Side-chain changes in an antibody Fv against trigger factor

The target was the FKBP-type PPIase domain of trigger factor from Dichelobacter nodosus.

Target sequence: GDRLTLDFIGTLNGEPFEGGKGEDFCFNLGSGQMLPDFERGLQGMKAGEEKSFDVQFPEDYPSENLAGKTAQFAATLKKVEAMILP

Starting Fv, numbered sequentially along each chain: VH: EVQLLESGGGLVQPGGSLRLSCAASGFDVGSNTMSWVRQAPGKGLEWVSSILDIIDFTYYADSVKGRFTISRDNSKNTLYLQMNSLRAEDTAVYYCARFVFSGYPGELGQEVWGQGTTVTVSS VL: QAVLTQPASLSASPGASASLTCTLRSGINVGAKTIYWYQQKPGSPPQYLLRYSSDSNKQQGSGVPSRFSGSKDASANAGILLISGLQSEDEADYYCMIRHGESLVFGGGTKLTVL

Here is the predicted structure of the unmutated complex.
Amino acid sequence: GDRLTLDFIGTLNGEPFEGGKGEDFCFNLGSGQMLPDFERGLQGMKAGEEKSFDVQFPEDYPSENLAGKTAQFAATLKKVEAMILP
Amino acid sequence: EVQLLESGGGLVQPGGSLRLSCAASGFDVGSNTMSWVRQAPGKGLEWVSSILDIIDFTYYADSVKGRFTISRDNSKNTLYLQMNSLRAEDTAVYYCARFVFSGYPGELGQEVWGQGTTVTVSS
Amino acid sequence: QAVLTQPASLSASPGASASLTCTLRSGINVGAKTIYWYQQKPGSPPQYLLRYSSDSNKQQGSGVPSRFSGSKDASANAGILLISGLQSEDEADYYCMIRHGESLVFGGGTKLTVL
Repeated sequence: GDRLTLDFIGTLNGEPFEGGKGEDFCFNLGSGQMLPDFERGLQGMKAGEEKSFDVQFPEDYPSENLAGKTAQFAATLKKVEAMILP
Repeated sequence: EVQLLESGGGLVQPGGSLRLSCAASGFDVGSNTMSWVRQAPGKGLEWVSSILDIIDFTYYADSVKGRFTISRDNSKNTLYLQMNSLRAEDTAVYYCARFVFSGYPGELGQEVWGQGTTVTVSS
Repeated sequence: QAVLTQPASLSASPGASASLTCTLRSGINVGAKTIYWYQQKPGSPPQYLLRYSSDSNKQQGSGVPSRFSGSKDASANAGILLISGLQSEDEADYYCMIRHGESLVFGGGTKLTVL
């Protein structure tokens, strides 16, 4: 898939949590390398678009504050790079 | 093919510093939970540090807190472990690993380990 | 008390089964934990075998034979690695691991000998 560059802010019960903010975060969509809900939330977004979605964290996730919980992420997609779309 | 290759080990005196590197291929270090695990000679595995895949948080074993810093350079696709104030008990083979926790996709979310790099802390 | 306890050694015959235990400290419920298992042969890095949380939440490592399987024994508060149809190449050290707080914790390891 496409390579995405985005900003995001995660909240838990409406409150931002430490480490939950990312700027210029990059990864390849559909690679299977990220939490499924995070990848699923970003599918279909266009550059410049803002979207909010829920992410379920696994029970064994290393962050004790997030393990087994559902957080909301607000993402702003800044760039989409593909073979023909930089 | 997914691969991890550690480097930067060597002999160092107590109180010294080393920086370990872990070059990754076949996946992005910036979008994966990456960890260092060490094994002292003749001993078992000991987790050292992790840096998380979405949340840019770093976690350390109590034995290394304040002395070691995990980091990554996404442009070089490389994970680092800066080790300061080294002690004899830090002597070990250091492995780089991509850990994948429950809820990740199957085949693409497999754990991967490097071959290790040896650190010897001795006078 | 250690967070995870594994017997130091275990012996079994070729073709038999070996049941390797990973016992959690009192106060940590095995039912709430995903148990990760690793194999390590002399001079080699550890290799991921599998993880087990439940029959509906488990993963076999890539290329790991189906004769390796995970389970839990709730009455013993332990994760179990079962190796059926033992082969000589199964002789190795085996480690379990869990997340505990914000730490990852390995067991002390079990040396499996196939006689």

Every structure and binding outcome described here was computed, not measured.

The first trial made the heavy-chain change S102D, which probably bound worse than the starting design. The serine, in CDR-H3, had hydrogen-bonded to target D60 through both its backbone and its side chain. The variant could not be placed reliably, but an aspartate here would presumably repel D60 where the hydroxyl had donated a hydrogen bond. The starting sequence remained the working design.

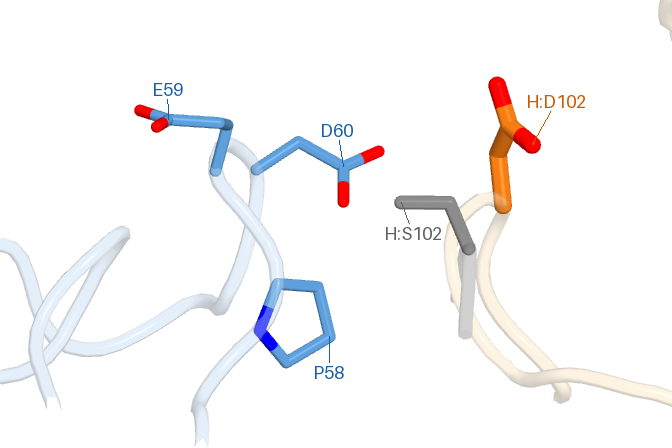
Heavy-chain S102D beside target P58, E59 and D60, with the old side chain gray, the new one orange and target residues blue. Only one of the repeated predictions is pictured each time, with dashes for its possible hydrogen bonds; only those that persist from model to model count as bonds in the text.

Following heavy-chain S31D/Y104L, predicted binding was greatly reduced. S31 in CDR-H1 had touched target F25 and M34 and hydrogen-bonded to Q33, while Y104 in CDR-H3 had lain against target Q33, M34 and L35. No dependable structure emerged. Either the added charge near nonpolar residues or the missing ring could have been responsible, and neither change was kept.

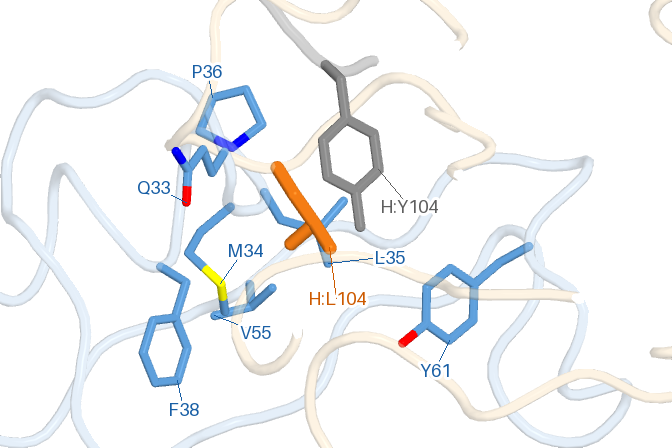
Heavy-chain Y104L, overlaid on the earlier design's pose, near target Q33, M34 and L35.

If tested, heavy-chain I54V should come out behind the working design. This CDR-H2 isoleucine had occupied a hydrophobic pocket formed by target F8, M34, L35, F38 and F73. Valine's placement was uncertain, but with one carbon fewer it probably filled the pocket less completely. Isoleucine stayed.

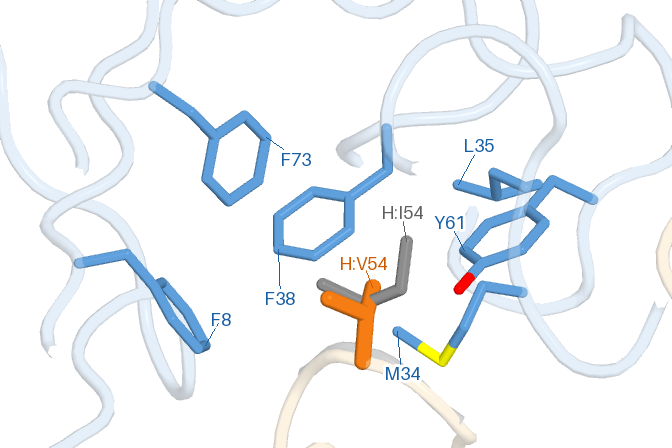
Heavy-chain I54V among target F8, M34, L35, F38 and F73.

In the heavy-chain I55P variant, the modelled hold on the target was much weaker. I55 had packed against target F17, G19, L66 and F73. Proline has less reach and restricts the backbone, so it may have both given up that packing and distorted CDR-H2, although no trustworthy pose was available to show this. The change was dropped.

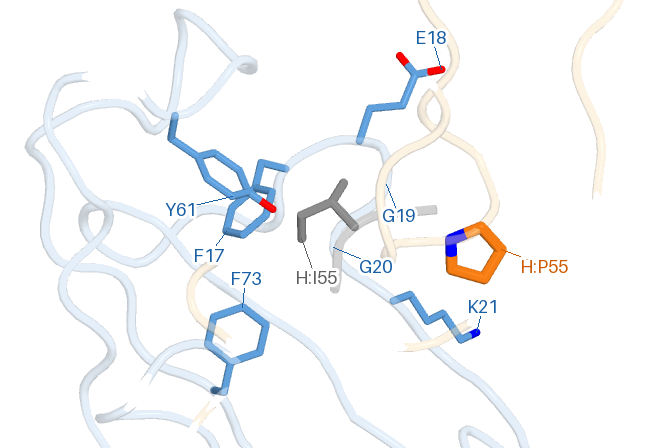
Heavy-chain I55P, overlaid on the earlier design's pose, near target F17, G19 and F73.

Heavy-chain D28T/L108G, assessed against the target, gave a predicted loss in affinity. D28 in CDR-H1 had formed a salt bridge with target R3, and L108 in CDR-H3 had rested on target S31 and G32. The new contacts were unresolved. Threonine lacks the charge and glycine the side chain for those roles, so either could have contributed, and both were discarded.

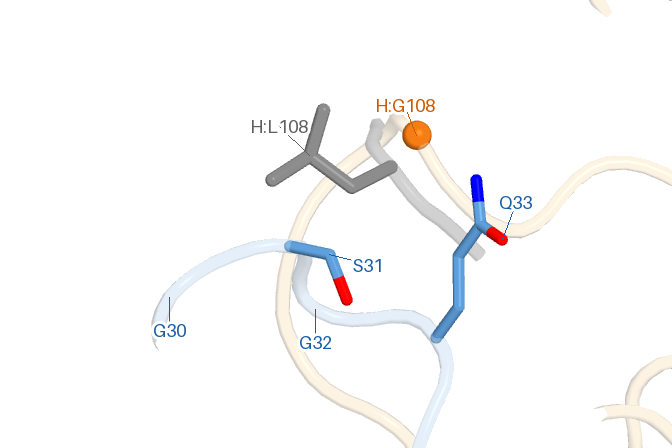
Heavy-chain L108G beside target G30, S31, G32 and Q33.

Relative to the working design, heavy-chain F57H probably bound far worse. The CDR-H2 phenylalanine had covered target loop residues E18 and G19. The variant had no reliable pose, but the result suggested that this spot preferred a nonpolar side chain to a polar ring. Histidine was not adopted.

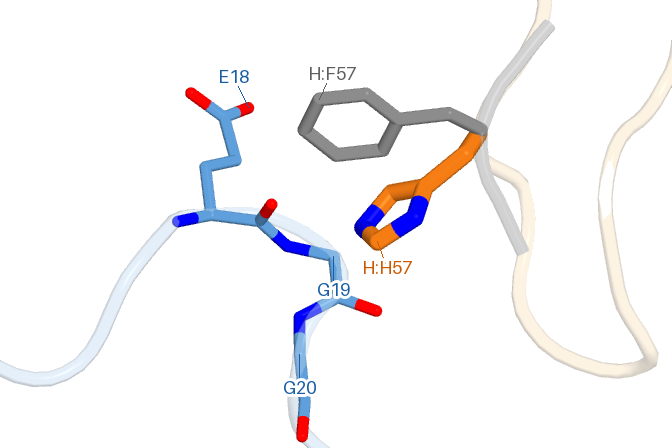
Heavy-chain F57H, overlaid on the earlier design's pose, beside target E18, G19 and G20.

Following heavy-chain G109L, computed binding fell sharply. The glycine had only grazed target G32, so lost contact hardly explained the result, and the leucine could not be located with confidence. CDR-H3 may have needed glycine's small size or backbone freedom here. Glycine was retained.

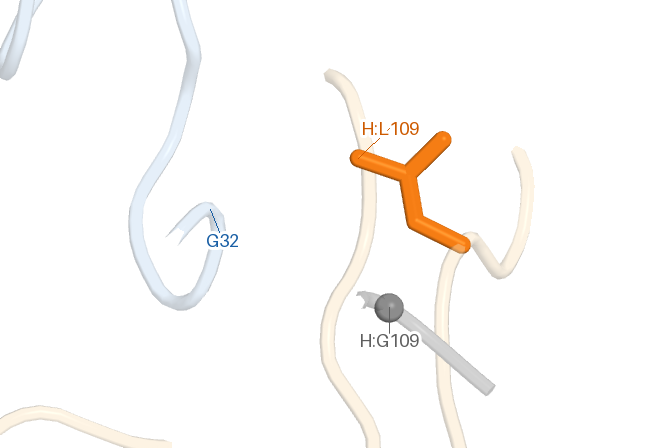
Heavy-chain G109L, overlaid on the earlier design's pose, near target G32.

In a test, heavy-chain D53L would be expected to fall far behind the working design. D53 in CDR-H2 had hydrogen-bonded to target Y61. Leucine is similar in shape, but its side chain cannot make that bond, a plausible cause of the loss even though the variant's geometry was uncertain. The change was rejected.

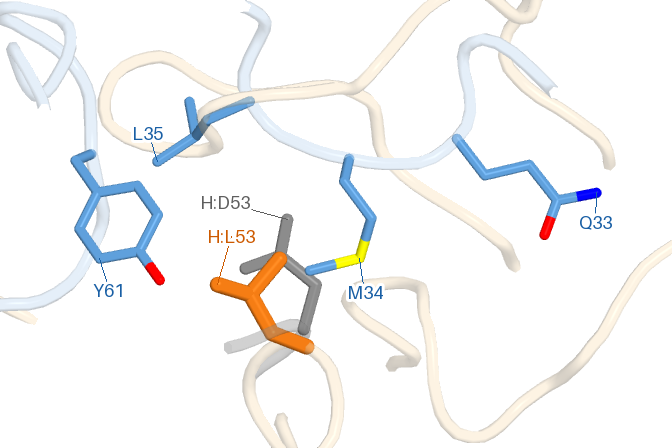
Heavy-chain D53L, overlaid on the earlier design's pose, near target Q33, M34, L35 and Y61.

In the heavy-chain T33V/I54F variant, the predicted hold on the target was stronger. F54 kept the pocket contacts of isoleucine and also reached target F25 and F57. V33 packed against target P62, whereas threonine had made no lasting contact. Elsewhere, heavy-chain D28 and Y59 gained hydrogen bonds to target Q33 and S63, respectively, while some contacts lapsed, including that of heavy-chain F57 with target G19. Fuller nonpolar packing was a likely explanation, though neither change could be credited alone. Both entered the working design.

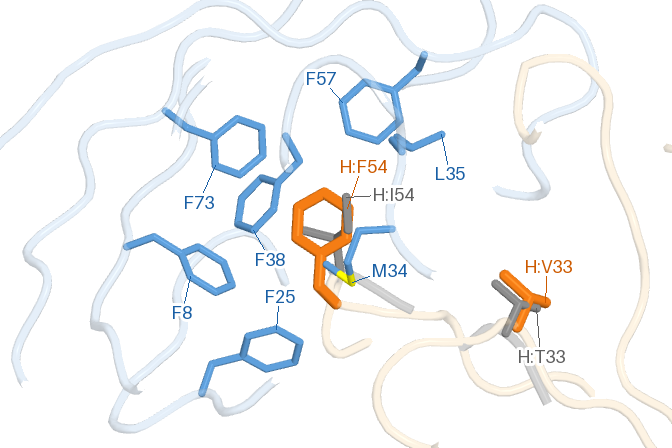
Heavy-chain T33V/I54F with target F8, F25, M34, L35, F38, F57 and F73.

Heavy-chain D28S, evaluated against the target, showed a computed loss in affinity. The aspartate had paired with target R3 and had both hydrogen-bonded to and packed against target Q33. Serine, perhaps too short to reach, made no steady contact, and heavy-chain S31 also lost its packing against Q33. Aspartate stayed.

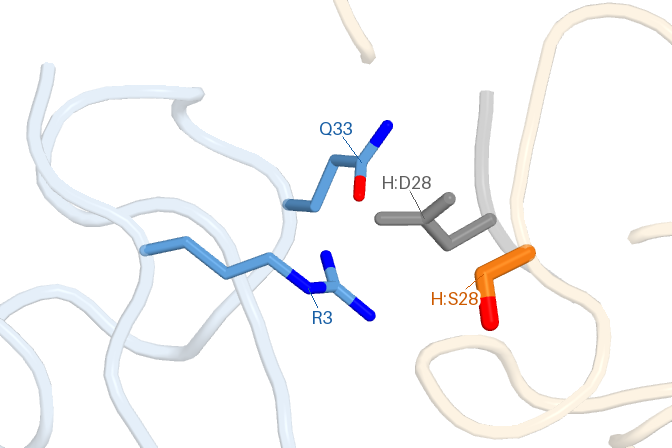
Heavy-chain D28S with target R3 and Q33.

Relative to the working design, light-chain G101S probably bound about the same. Glycine and serine alike only brushed target E64, suggesting that this CDR-L3 position had room for a small side chain but little use for its hydroxyl. The change was not carried forward.

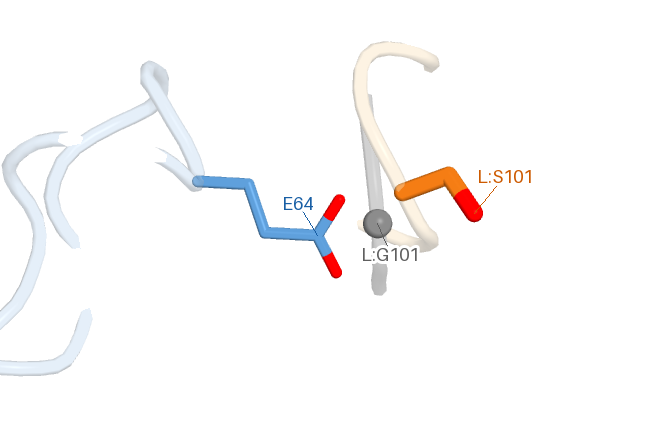
Light-chain G101S beside target E64.

Following heavy-chain F54W, predicted binding was severely reduced. Phenylalanine had nestled among the target's pocket phenylalanines, M34 and L35, whereas tryptophan yielded no convincing pose. Taken with the valine result, this suggested a pocket that rewarded filling only up to a limit, which the double ring exceeded. F54 was kept.

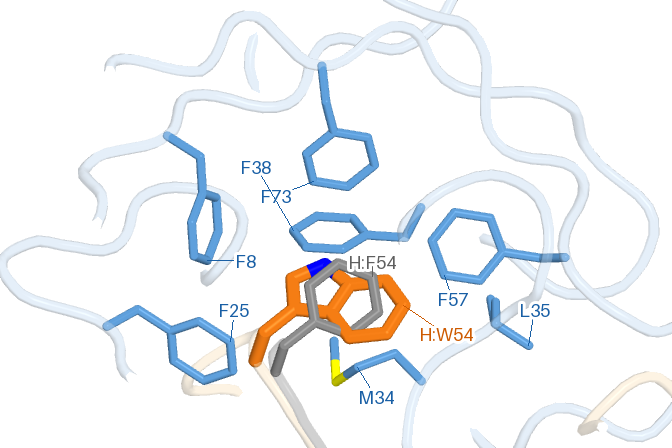
Heavy-chain F54W among target F8, F25, M34, L35, F38, F57 and F73.

If tested in this newer background, heavy-chain I55P should again finish far behind the working design. I55 now touched target F57 and Y61 as well as F17, G19, L66 and F73. The proline variant once more lacked a reliable structure, and the neighbouring F54 apparently could not make up for lost packing or altered loop shape. Isoleucine remained.

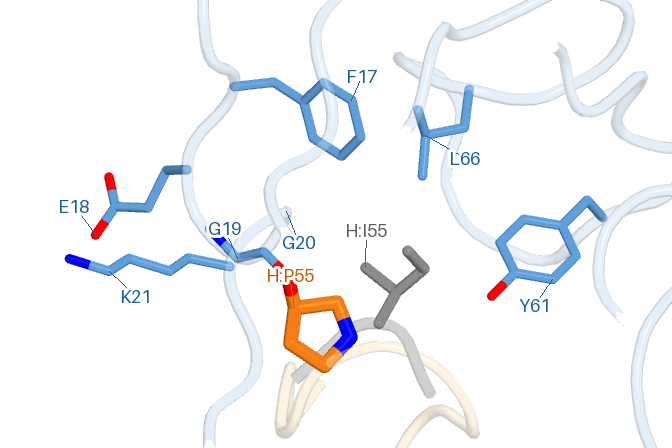
Heavy-chain I55P near target F17, G19, Y61 and L66.

In the light-chain E102D variant, the modelled grip on the target was stronger. Glutamate had scarcely reached target E64, but aspartate hydrogen-bonded to that residue's backbone. Because the charge was unchanged, the shorter side chain probably positioned its carboxylate better. The gain came despite the loss of a hydrogen bond from heavy-chain D28 to target Q33 and of packing between heavy-chain I55 and target Y61. The change joined the working design.

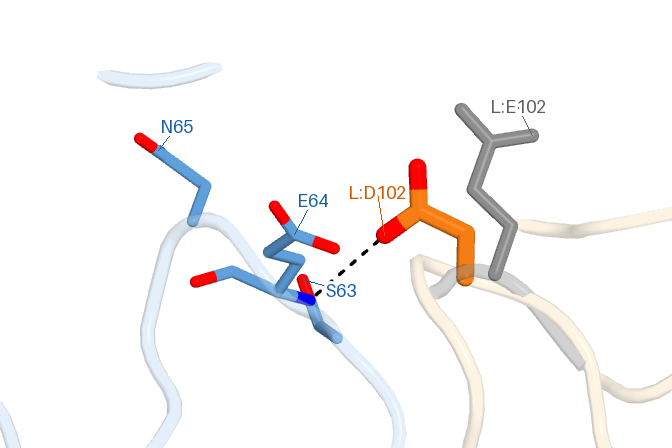
Light-chain E102D beside target S63, E64 and N65.

Heavy-chain F57L, assessed against the target, gave a large predicted gain in affinity. Phenylalanine had by now been touching only target E18, while leucine lay against both E18 and G19. Heavy-chain I55 also regained target Y61, although light-chain G101 lost a backbone hydrogen bond to target E64. A smaller, still nonpolar side chain may have let CDR-H2 settle more closely. Leucine was carried forward.

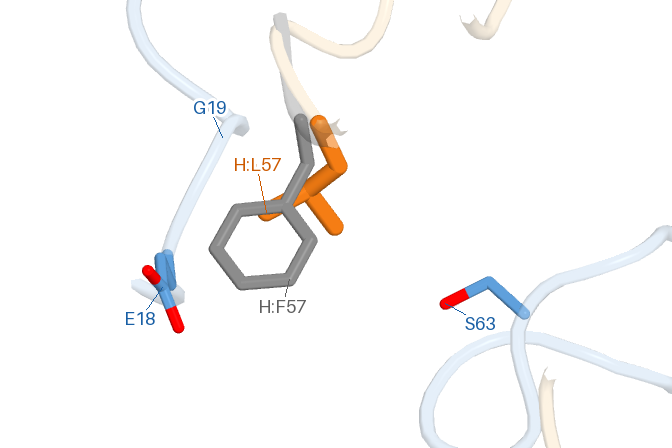
Heavy-chain F57L with target E18, G19 and S63.

Relative to the working design, heavy-chain L57Y probably bound far worse. Tyrosine kept the contact with target E18 but not G19. Packing was also lost between heavy-chain I55 and target Y61, and between light-chain R99 and target D60. With phenylalanine and histidine, this suggested that a flat ring fitted here less well than a branched aliphatic group. Leucine stayed.

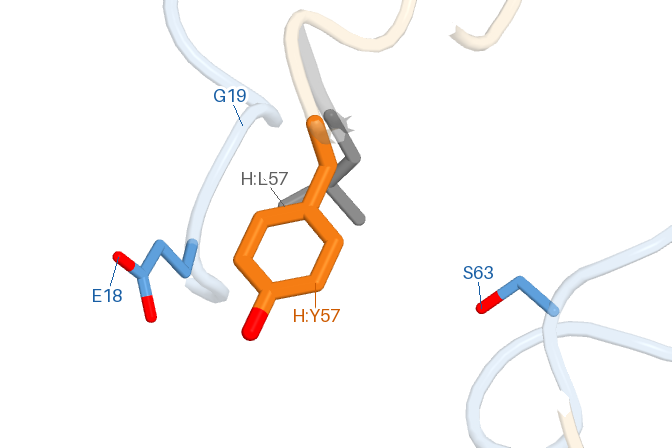
Heavy-chain L57Y with target E18, G19 and S63.

Following light-chain D102Y, computed binding was reduced. Tyrosine gave up the hydrogen bond to the backbone of target E64, but packed against S63, E64 and N65 and hydrogen-bonded to N65. The broader contact did not explain the loss, though the aspartate's backbone bond may simply have been worth more. The change was discarded.

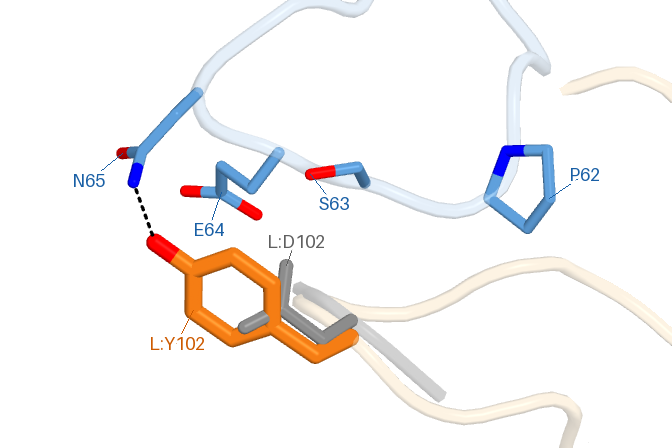
Light-chain D102Y beside target P62, S63, E64 and N65.

If tested, heavy-chain D28Q should come out about level with the working design. By this stage the aspartate's only steady contact was a hydrogen bond from its backbone to target Q33, and glutamine merely skimmed target N28 and Q33. With the salt bridge to target R3 no longer evident, there was perhaps less to lose than when serine was tried. Aspartate was retained.

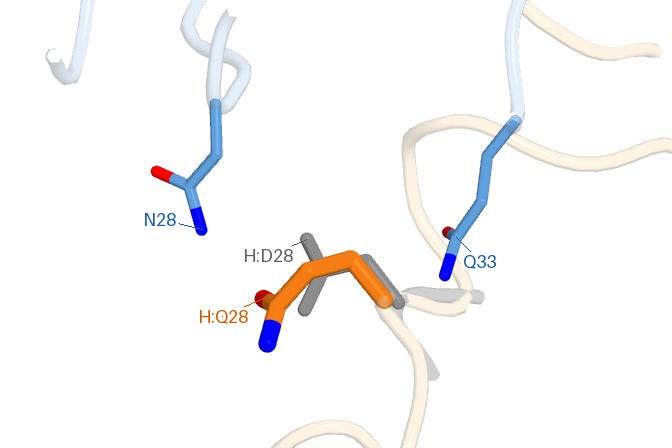
Heavy-chain D28Q near target N28 and Q33.

The highest-ranked design in the series carried heavy-chain T33V/I54F/F57L and light-chain E102D. It was predicted to bind far better than the start, and its interface was modelled with confidence.

Final sequence: VH: EVQLLESGGGLVQPGGSLRLSCAASGFDVGSNVMSWVRQAPGKGLEWVSSILDFIDLTYYADSVKGRFTISRDNSKNTLYLQMNSLRAEDTAVYYCARFVFSGYPGELGQEVWGQGTTVTVSS VL: QAVLTQPASLSASPGASASLTCTLRSGINVGAKTIYWYQQKPGSPPQYLLRYSSDSNKQQGSGVPSRFSGSKDASANAGILLISGLQSEDEADYYCMIRHGDSLVFGGGTKLTVL

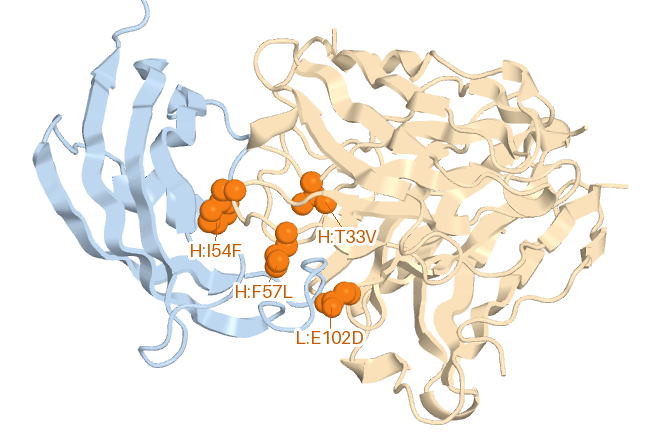
The whole final complex, with the target pale blue, the binder pale orange and the side chains that differ from the start as orange spheres.

The predictions favored a binder with closely fitted nonpolar side chains in CDR-H2. On the heavy chain, that meant phenylalanine at 54 for the hydrophobic pocket, isoleucine at 55 against target F17, L66 and F73, and leucine at 57 over target E18 and G19. Heavy-chain V33, assessed only together with F54, added packing against target P62, while heavy-chain Y104 covered target M34 and L35.

Around this core, the predictions favored short polar side chains with specific partners: heavy-chain D53 for target Y61, heavy-chain S102 for target D60, and light-chain D102 for the backbone of target E64. Light-chain Y36 and R99 engaged the same target loop but were never varied. Glutamine at heavy-chain 28 and serine at light-chain 101 were tolerated without benefit. On the heavy chain, the predictions disfavored valine or tryptophan at 54, proline at 55, aromatic rings at 57, leucine at 53 or 109, serine at 28 and an acid at 102 facing target D60. They also disfavored tyrosine at light-chain 102, where touching more of the target did not make a better predicted binder.